Student: The target is Tigger transposable element-derived protein 4 from Aphidinae, possibly just one domain of it.

Target sequence: MSLKRKLVTLTIAEKVNIISEVTKSGKQKNEIAKQFNIPPSTLSTILKNKDDILQKYKTNKGSTKRVKISEYPDIEVSLLNWFIQCRDLNILLNGPILKEKAEFFATKLGHKQFKASQGWLSNWKN

Starting minibinder: SSAELDREFAEESEEFIDELARLNRRIDAAAGRDPELVRRLRRRKRRVIREWREYFREYLRLKAAQ

This is the structural model for those sequences.
């Protein structure tokens, strides 16, 4: 039993690293396979499933490894909880309503200088 | 019941918001005067937010089971 076969059991995070290198480097697939010490068929399978792997990585990690410290995590979680309560009641929400409620939570939480910009709202929706 | 679950979720969410508001007031009062207290209060605040997110995930799990 070769050591190489034991090393081809890859985590989602390792697969994401391989996908990133293929995207960034411009190297041929066989060079990437050699670099990561995996069979070329394994690399082909990873690339074939790229979208699924990236989606699983985002879901499982929740961006924790490269998470920029949010400036207002308390406003973010407050707005999310309120949004879900409204959704469960089938209340339709638009951007202006979301911004108004974010600023309501900001006032309640004591964040006097908070403004719910379009950019802030777009990032929160992620 | 689903209605009872939703009511409990709303009530608990208000308690989390109130606790976060209290922590923010304490952080503001200590800012520039007691850096060690600010660090401890911010750590406690992160814990409260994490607990609220965990509570929120449990709520979603129970709703999906209905």
């Amino acid at each position: 039993m070769s050591l190489k076969r034991k090393l081809v059991t890859l985590t989602i995070a390792e697969k994401v690293n391989i996908i990133s290198e293929v995207t960034k480097s411009g190297k041929q697939k066989n060079e990437i396979a050699k670099q990561f010490n995996i069979p070329p068929s394994t690399l082909s399978t990873i690339l074939k499933n790229k979208d699924d792997i990236l989606q699983k990585y985002k879901t499982n990690k929740g961006s924790t490894k490269r998470v920029k410290i949010s400036e207002y995590p308390d406003i973010e979680v407050s707005l999310l909880n309120w949004f879900i309560q409204c959704r469960d009641l089938n209340i339709l929400l638009n951007g202006p309503i979301l911004k108004e409620k974010a600023e309501f939570f900001a006032t309640k939480l004591g964040h006097k200088q908070f403004k719910a910009s379009q950019g802030w709202l777009s990032n929160w929706k992620n | 019941s689903s209605a009872e679950l939703d009511r409990e979720f709303a009530e608990e969410s208000e308690e989390f918001i109130d606790e976060l508001a209290r922590l923010n007031r304490r952080i503001d009062a200590a800012a520039g005067r007691d850096p060690e207290l600010v660090r401890r209060l911010r750590r406690r605040k992160r814990r409260v937010i994490r607990e609220w997110r965990e509570y929120f995930r449990e709520y979603l799990r129970l709703k999906a089971a209905q």

Tutor: All the structures and binding outcomes here are computed predictions, and none has been measured.

Student: The first step makes the binder replacements L20->I and K45->H. Is binding impaired?

Tutor: Not at all; it's predicted to improve, so this becomes the template, our best design so far. On binder helix 1, L20 only grazes the target's D74 and L109, whereas I20 rests against both. On helix 2, H45 still packs against D74 but trades the lysine's salt bridge for a hydrogen bond. The pose shifts, and binder Y59 switches its hydrogen bond from target D88 to Q85. A closer fit around D74 may help, but this step can't divide the credit.

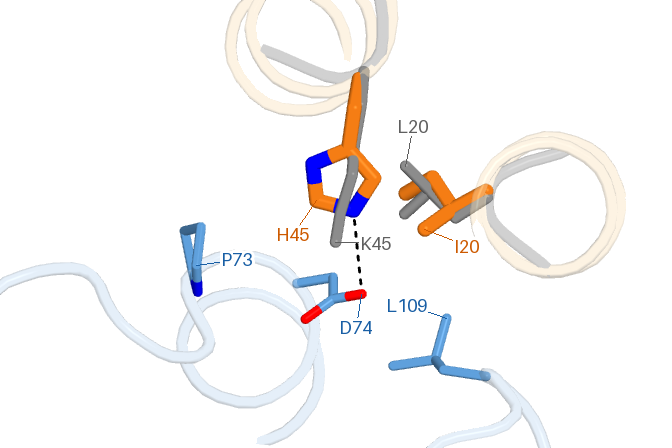
L20->I and K45->H near target P73, D74 and L109, with the old binder laid onto the new pose; old side chains are gray, new ones orange and target residues blue. Only one of the repeated predictions is pictured each time, with dashes for its possible hydrogen bonds; a bond that most other predictions lack is treated as absent in the text.

Student: Can the E14->R variant out-bind the template?

Tutor: No, it's predicted to fall far short. E14, on helix 1, forms a salt bridge with the target's K108. The variant has no reliable pose to inspect, but arginine would turn that attraction into a meeting of like charges, which probably explains the loss.

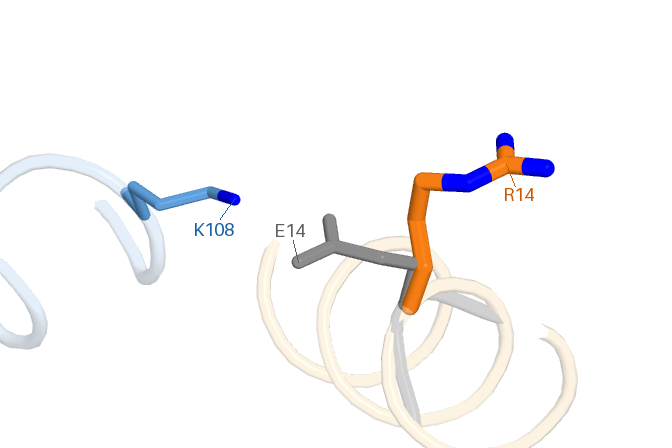
E14->R beside target K108, with the variant laid onto the template's pose.

Student: If the Y59->Q variant were made, would it lose grip on the target?

Tutor: Yes, its grip is expected to loosen. Y59, late in helix 2, hydrogen-bonds to target Q85, while Q59 finds no lasting partner. The binder shifts and its K63 gains a salt bridge with target D88, apparently too little to compensate. Glutamine can form hydrogen bonds too, but lacks tyrosine's reach and rigid ring.

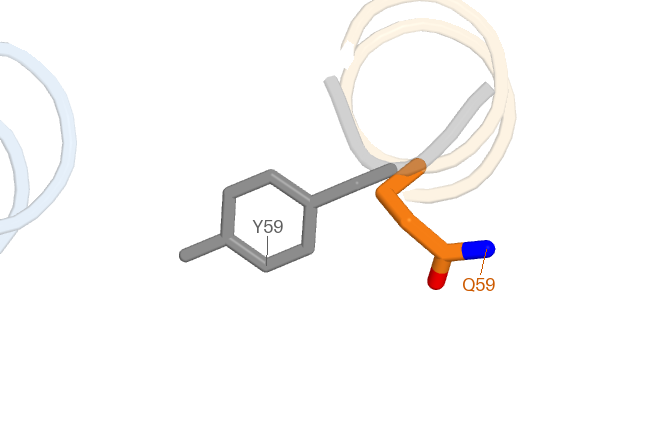
Y59->Q, with the old binder laid onto the new pose and no target residue close enough to draw.

Student: How would you classify Y59->H for affinity: enhancing, neutral or detrimental?

Tutor: Neutral, by prediction, so the template keeps Y59. Histidine only brushes target Q85, yet giving up the hydrogen bond costs little. That suggests glutamine's trouble lies elsewhere, perhaps in the missing ring, although the contacts don't settle it.

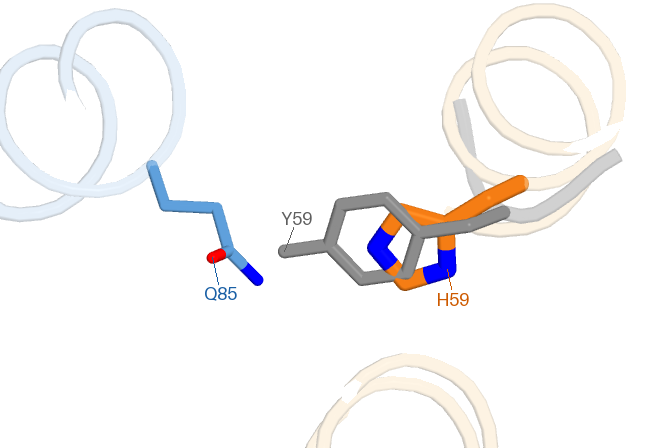
Y59->H beside target Q85.

Student: Does the reversal H45->K impair binding?

Tutor: Yes, the prediction is weaker binding. Both residues pack against target D74, and lysine restores the salt bridge in place of histidine's hydrogen bond. Since I20 stays put, this isolates a benefit from H45. A compact ring may suit D74 better than a long, flexible chain, even one of opposite charge.

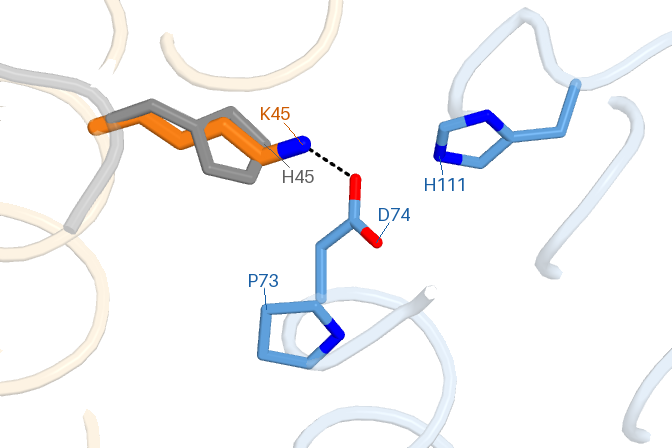
H45->K near target P73, D74 and H111.

Student: Can a variant with F9->L and F56->Y beat the template?

Tutor: No, it trails by a wide margin in the prediction. In the template, F9 on helix 1 lies against target N81 and Q85, and F56 on helix 2 against N81 and I84. No convincing pose emerges for the variant. Leucine may cover too little surface, or tyrosine's hydroxyl may crowd the patch; either replacement could be responsible.

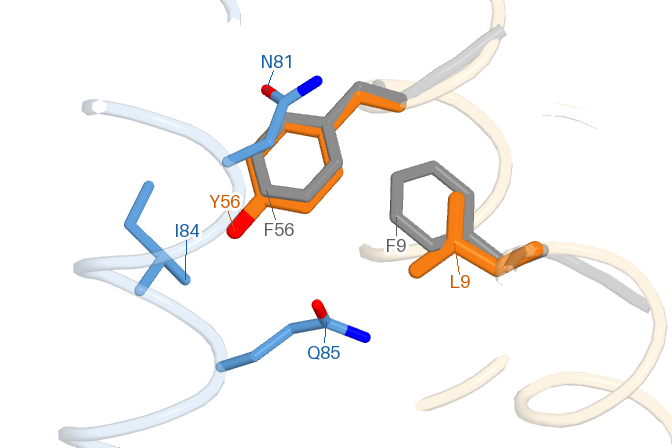
F9->L and F56->Y near target N81, I84 and Q85, with the variant laid onto the template's pose.

Student: Would the binder lose its hold with N24->L?

Tutor: Yes, its modelled hold weakens sharply. N24, on helix 1, hydrogen-bonds to the target's D74, H111 and the backbone of L109. Leucine is similar in size, but its side chain can make none of those bonds, and the variant can't be placed with confidence. This site seems to need a polar group.

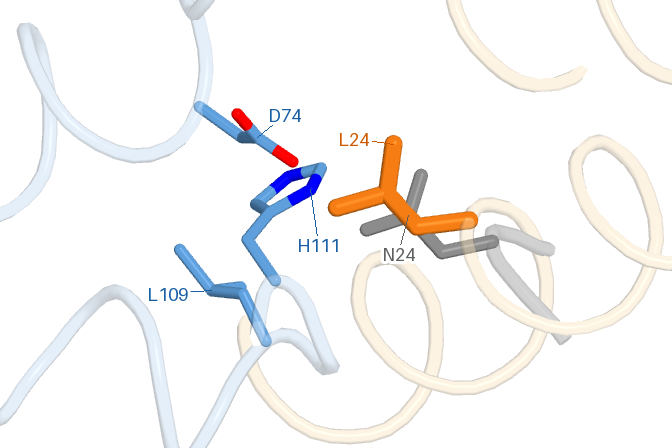
N24->L among target D74, L109 and H111, with the variant laid onto the template's pose.

Student: Is R25->A enhancing, neutral or detrimental?

Tutor: Enhancing, according to the prediction, and A25 joins the template. Neither arginine nor alanine at this helix 1 position touches the target consistently, so the contacts don't explain the gain. Alanine favors helices and might steady the neighboring N24, but that is conjecture.

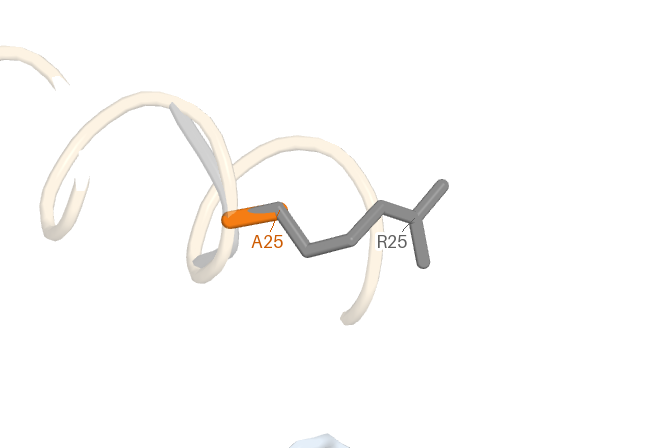
R25->A, with the old binder laid onto the new pose and no target residue close enough to draw.

Student: Is binding impaired by E51->D?

Tutor: Yes, it's computed to be impaired. E51, on helix 2, faces the target's N-terminal stretch, forming a salt bridge with R5 and packing against L7 and V8. D51 makes no stable contact, and binder E8 and F9 also lose target L3, while binder F16 loses R5. The charge is unchanged, so aspartate is probably just too short.

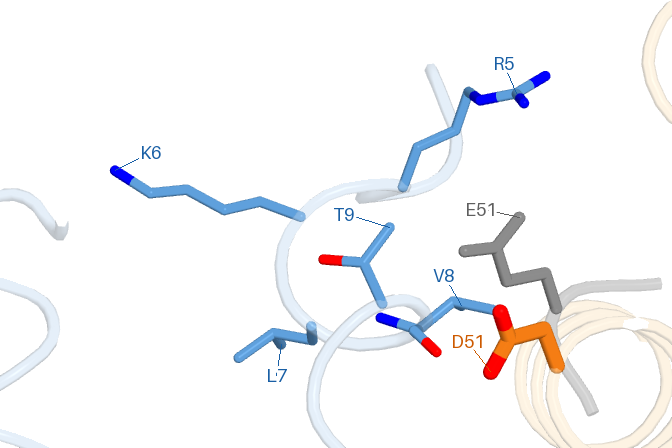
E51->D beside target R5, K6, L7, V8 and T9.

Student: Can I49->Q together with E51->N outdo the template?

Tutor: No, the pair is predicted to do much worse, with no trustworthy pose. I49, on helix 2, normally sits against target P73, D74 and V77, and glutamine would bring a polar amide to that partly greasy patch. N51 lacks both the length and the charge that E51 offers target R5. Both are plausible costs, and they can't be separated here.

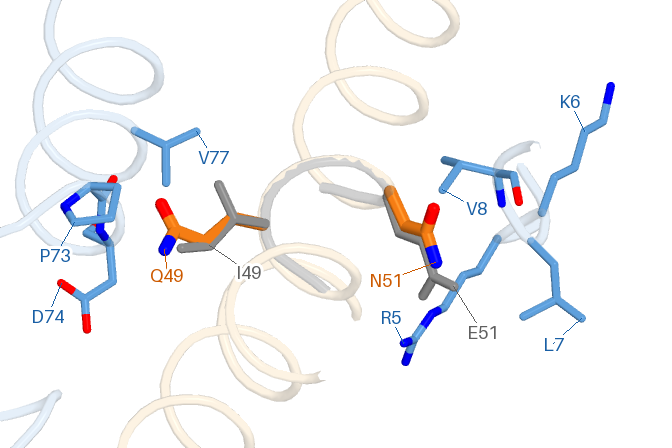
I49->Q and E51->N near target R5, V8, P73, D74 and V77, with the variant laid onto the template's pose.

Student: If E12->W were made, would the grip loosen?

Tutor: Yes, greatly, in the model. E12, on helix 1, lies against target R5, whereas W12 meets K4 and V8 and the pose moves. Binder F9 loses L3, F16 loses R5, and E19 loses its salt bridge to R5. Binder W52 and R53 gain contacts with target N81 and E76, but binder D6 approaches the like-charged D88. The bulky ring seems to disturb how the target's N-terminal stretch sits.

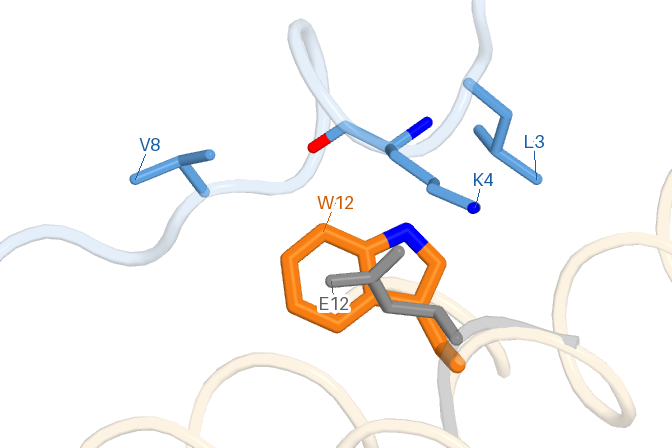
E12->W near target L3, K4 and V8, with the old binder laid onto the new pose.

Student: How does I49->Y rate: enhancing, neutral or detrimental?

Tutor: Strongly detrimental to predicted affinity. Isoleucine's packing on target P73, D74 and V77 gives way to no dependable pose at all. Tyrosine is probably too large for that space. This time position 49 changes alone, so it is sensitive in its own right.

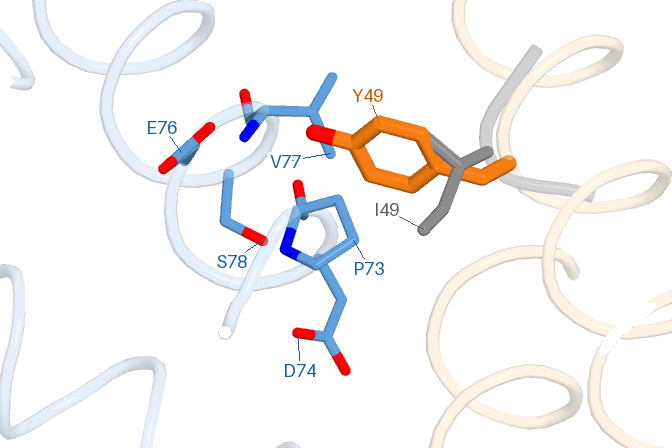
I49->Y near target P73, D74, E76, V77 and S78, with the variant laid onto the template's pose.

Student: Do I17->D and W52->N together impair binding?

Tutor: Yes, severely, as predicted. I17, on helix 1, packs against target F105, K108 and L109. D17 gains a salt bridge with K108 and a hydrogen bond to S78, but leaves F105 and L109. On helix 2, W52 covers target V77 and S78; N52 keeps V77 and hydrogen-bonds to N81. The pose shifts and contacts with target L3 and R5 disappear. The new polar bonds apparently can't repay the lost hydrophobic packing, though neither replacement can be singled out.

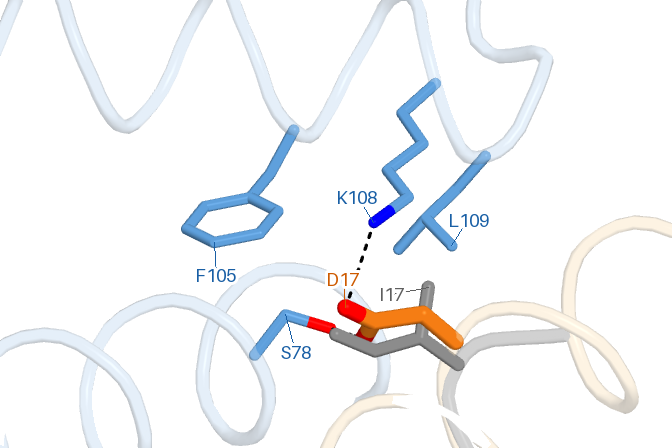
I17->D near target S78, F105, K108 and L109, with the old binder laid onto the new pose.

Student: Can the F56->I variant out-bind the template?

Tutor: Yes, by a large predicted margin, and it becomes the template. F56 packs against target N81 and I84, while I56 packs against L80 and N81. Binder F9 now reaches I84 and S13 meets N81, suggesting that the smaller, branched side chain lets both helices settle against this target helix. The gain comes despite binder D6 nearing D88, and despite F9, E12 and A21 losing target L3, R5 and L109, respectively.

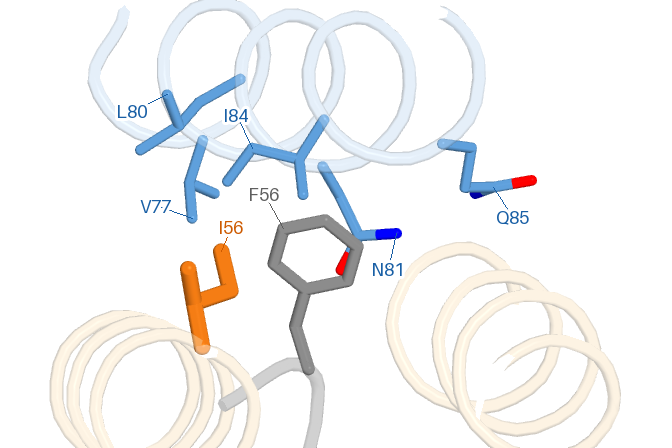
F56->I among target V77, L80, N81, I84 and Q85.

Student: Would K63->N cost the binder any grip?

Tutor: No, the expected grip is about the same, and K63 stays. Near the end of helix 2, lysine and asparagine alike only skim target D88, so the charge seems to contribute little. Binder E12 and Y59 pick up packing on target R5 and L3, with no clear benefit.

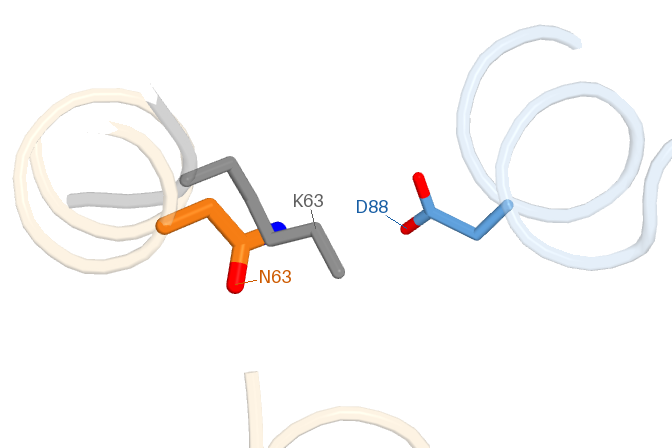
K63->N beside target D88.

Student: Would you call F16->M enhancing, neutral or detrimental?

Tutor: Neutral in the prediction, so the template is unchanged. F16, on helix 1, rests against target R5, and methionine doesn't maintain that contact. Meanwhile binder S13 gains a hydrogen bond to target Q85, and I17 packs on S78. Either these offset the loss or the ring's contact matters little.

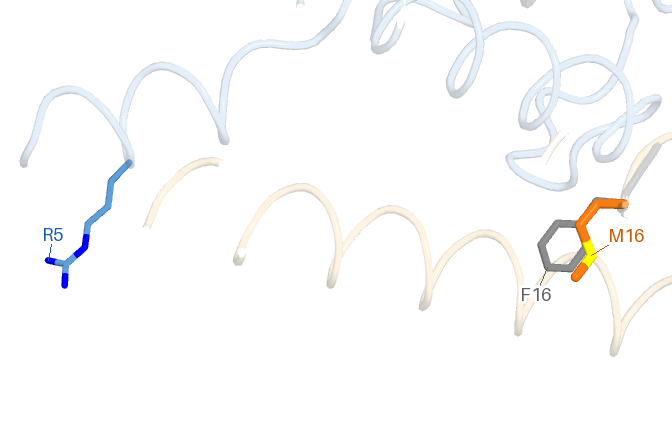
F16->M beside target R5.

Student: Is binding impaired by N24->D with L60->M?

Tutor: Yes, predicted binding drops. N24 hydrogen-bonds to target D74 and the L109 backbone; D24 loses those bonds and sets a negative charge beside D74. On helix 2, M60 packs against target I84 just as L60 does. Binder E14 also loses its salt bridge to K108, and I20 loses L109. Repulsion at position 24 is the likelier cause, though it isn't tested alone.

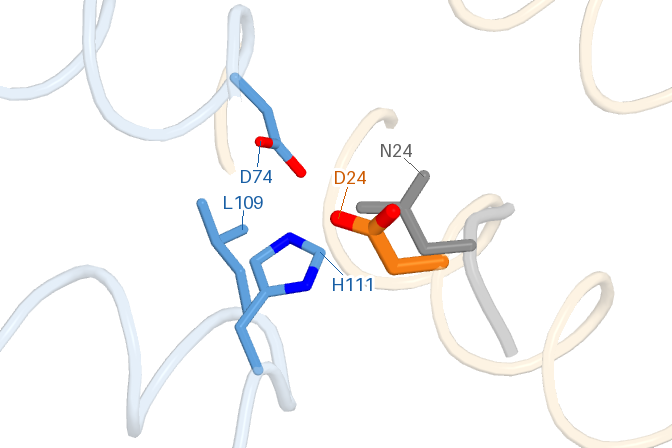
N24->D near target D74, L109 and H111.

Student: Can a variant carrying F9->Y and W52->L surpass the template?

Tutor: No, it's predicted to bind far less well. Y9 keeps packing on target N81 and Q85 and adds a hydrogen bond to N81, but loses I84. W52 spans target V77, S78 and N81 and hydrogen-bonds to N81, whereas L52 retains only V77. Binder S13 gains hydrogen bonds, but E14 and I17 lose K108 and F105, respectively. Losing tryptophan's broad surface may matter most, but Y9 could share the blame.

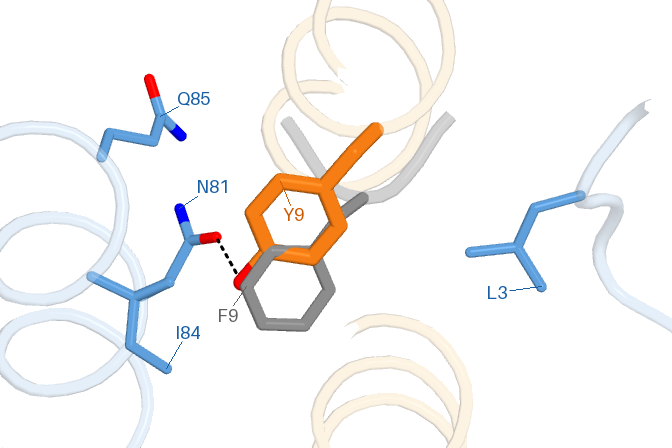
F9->Y near target L3, N81, I84 and Q85.

Student: Which design comes out best overall?

Tutor: The one carrying L20->I, R25->A, K45->H and F56->I. Its modelled interface is confident, and it's predicted to bind far better than the starting design.

Final sequence: SSAELDREFAEESEEFIDEIARLNARIDAAAGRDPELVRRLRRRHRRVIREWREYIREYLRLKAAQ

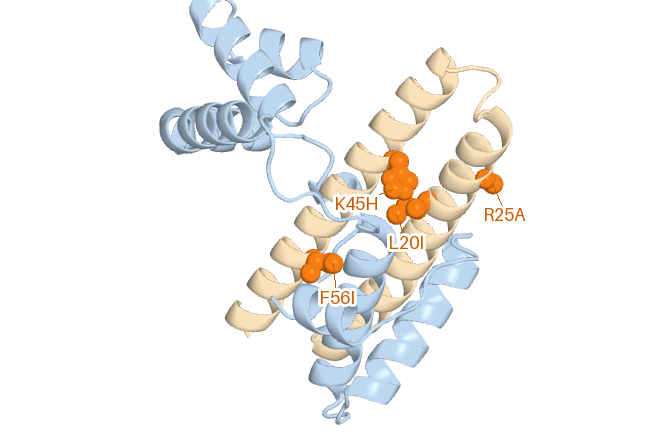
The whole final complex, with the target pale blue, the binder pale orange and side chains that differ from the start shown as orange spheres.

Student: What does this target want from a binder?

Tutor: The predictions favor well-fitted hydrophobic side chains along the target helix from P73 to D88. That means isoleucine rather than an aromatic ring at binder positions 49 and 56, against P73 and D74, and L80 and N81, respectively. W52 and F9 cover the surface around N81, while I17 and I20 meet F105 and L109, though the evidence for these residues comes from paired replacements.

Around target D74, they favor neutral hydrogen-bonding partners, N24 and H45. Target K108 and R5 suit glutamates at binder positions 14 and 51, with the full side-chain length apparently needed at 51. Position 59 accepts tyrosine or histidine, alanine is preferred to arginine at 25, and positions 16 and 63 tolerate the replacements tried.

They argue against a positive charge at 14, a hydrophobic or probably an acidic residue at 24, bulky rings at 12 or 49, and trading broad hydrophobic packing for extra polar bonds.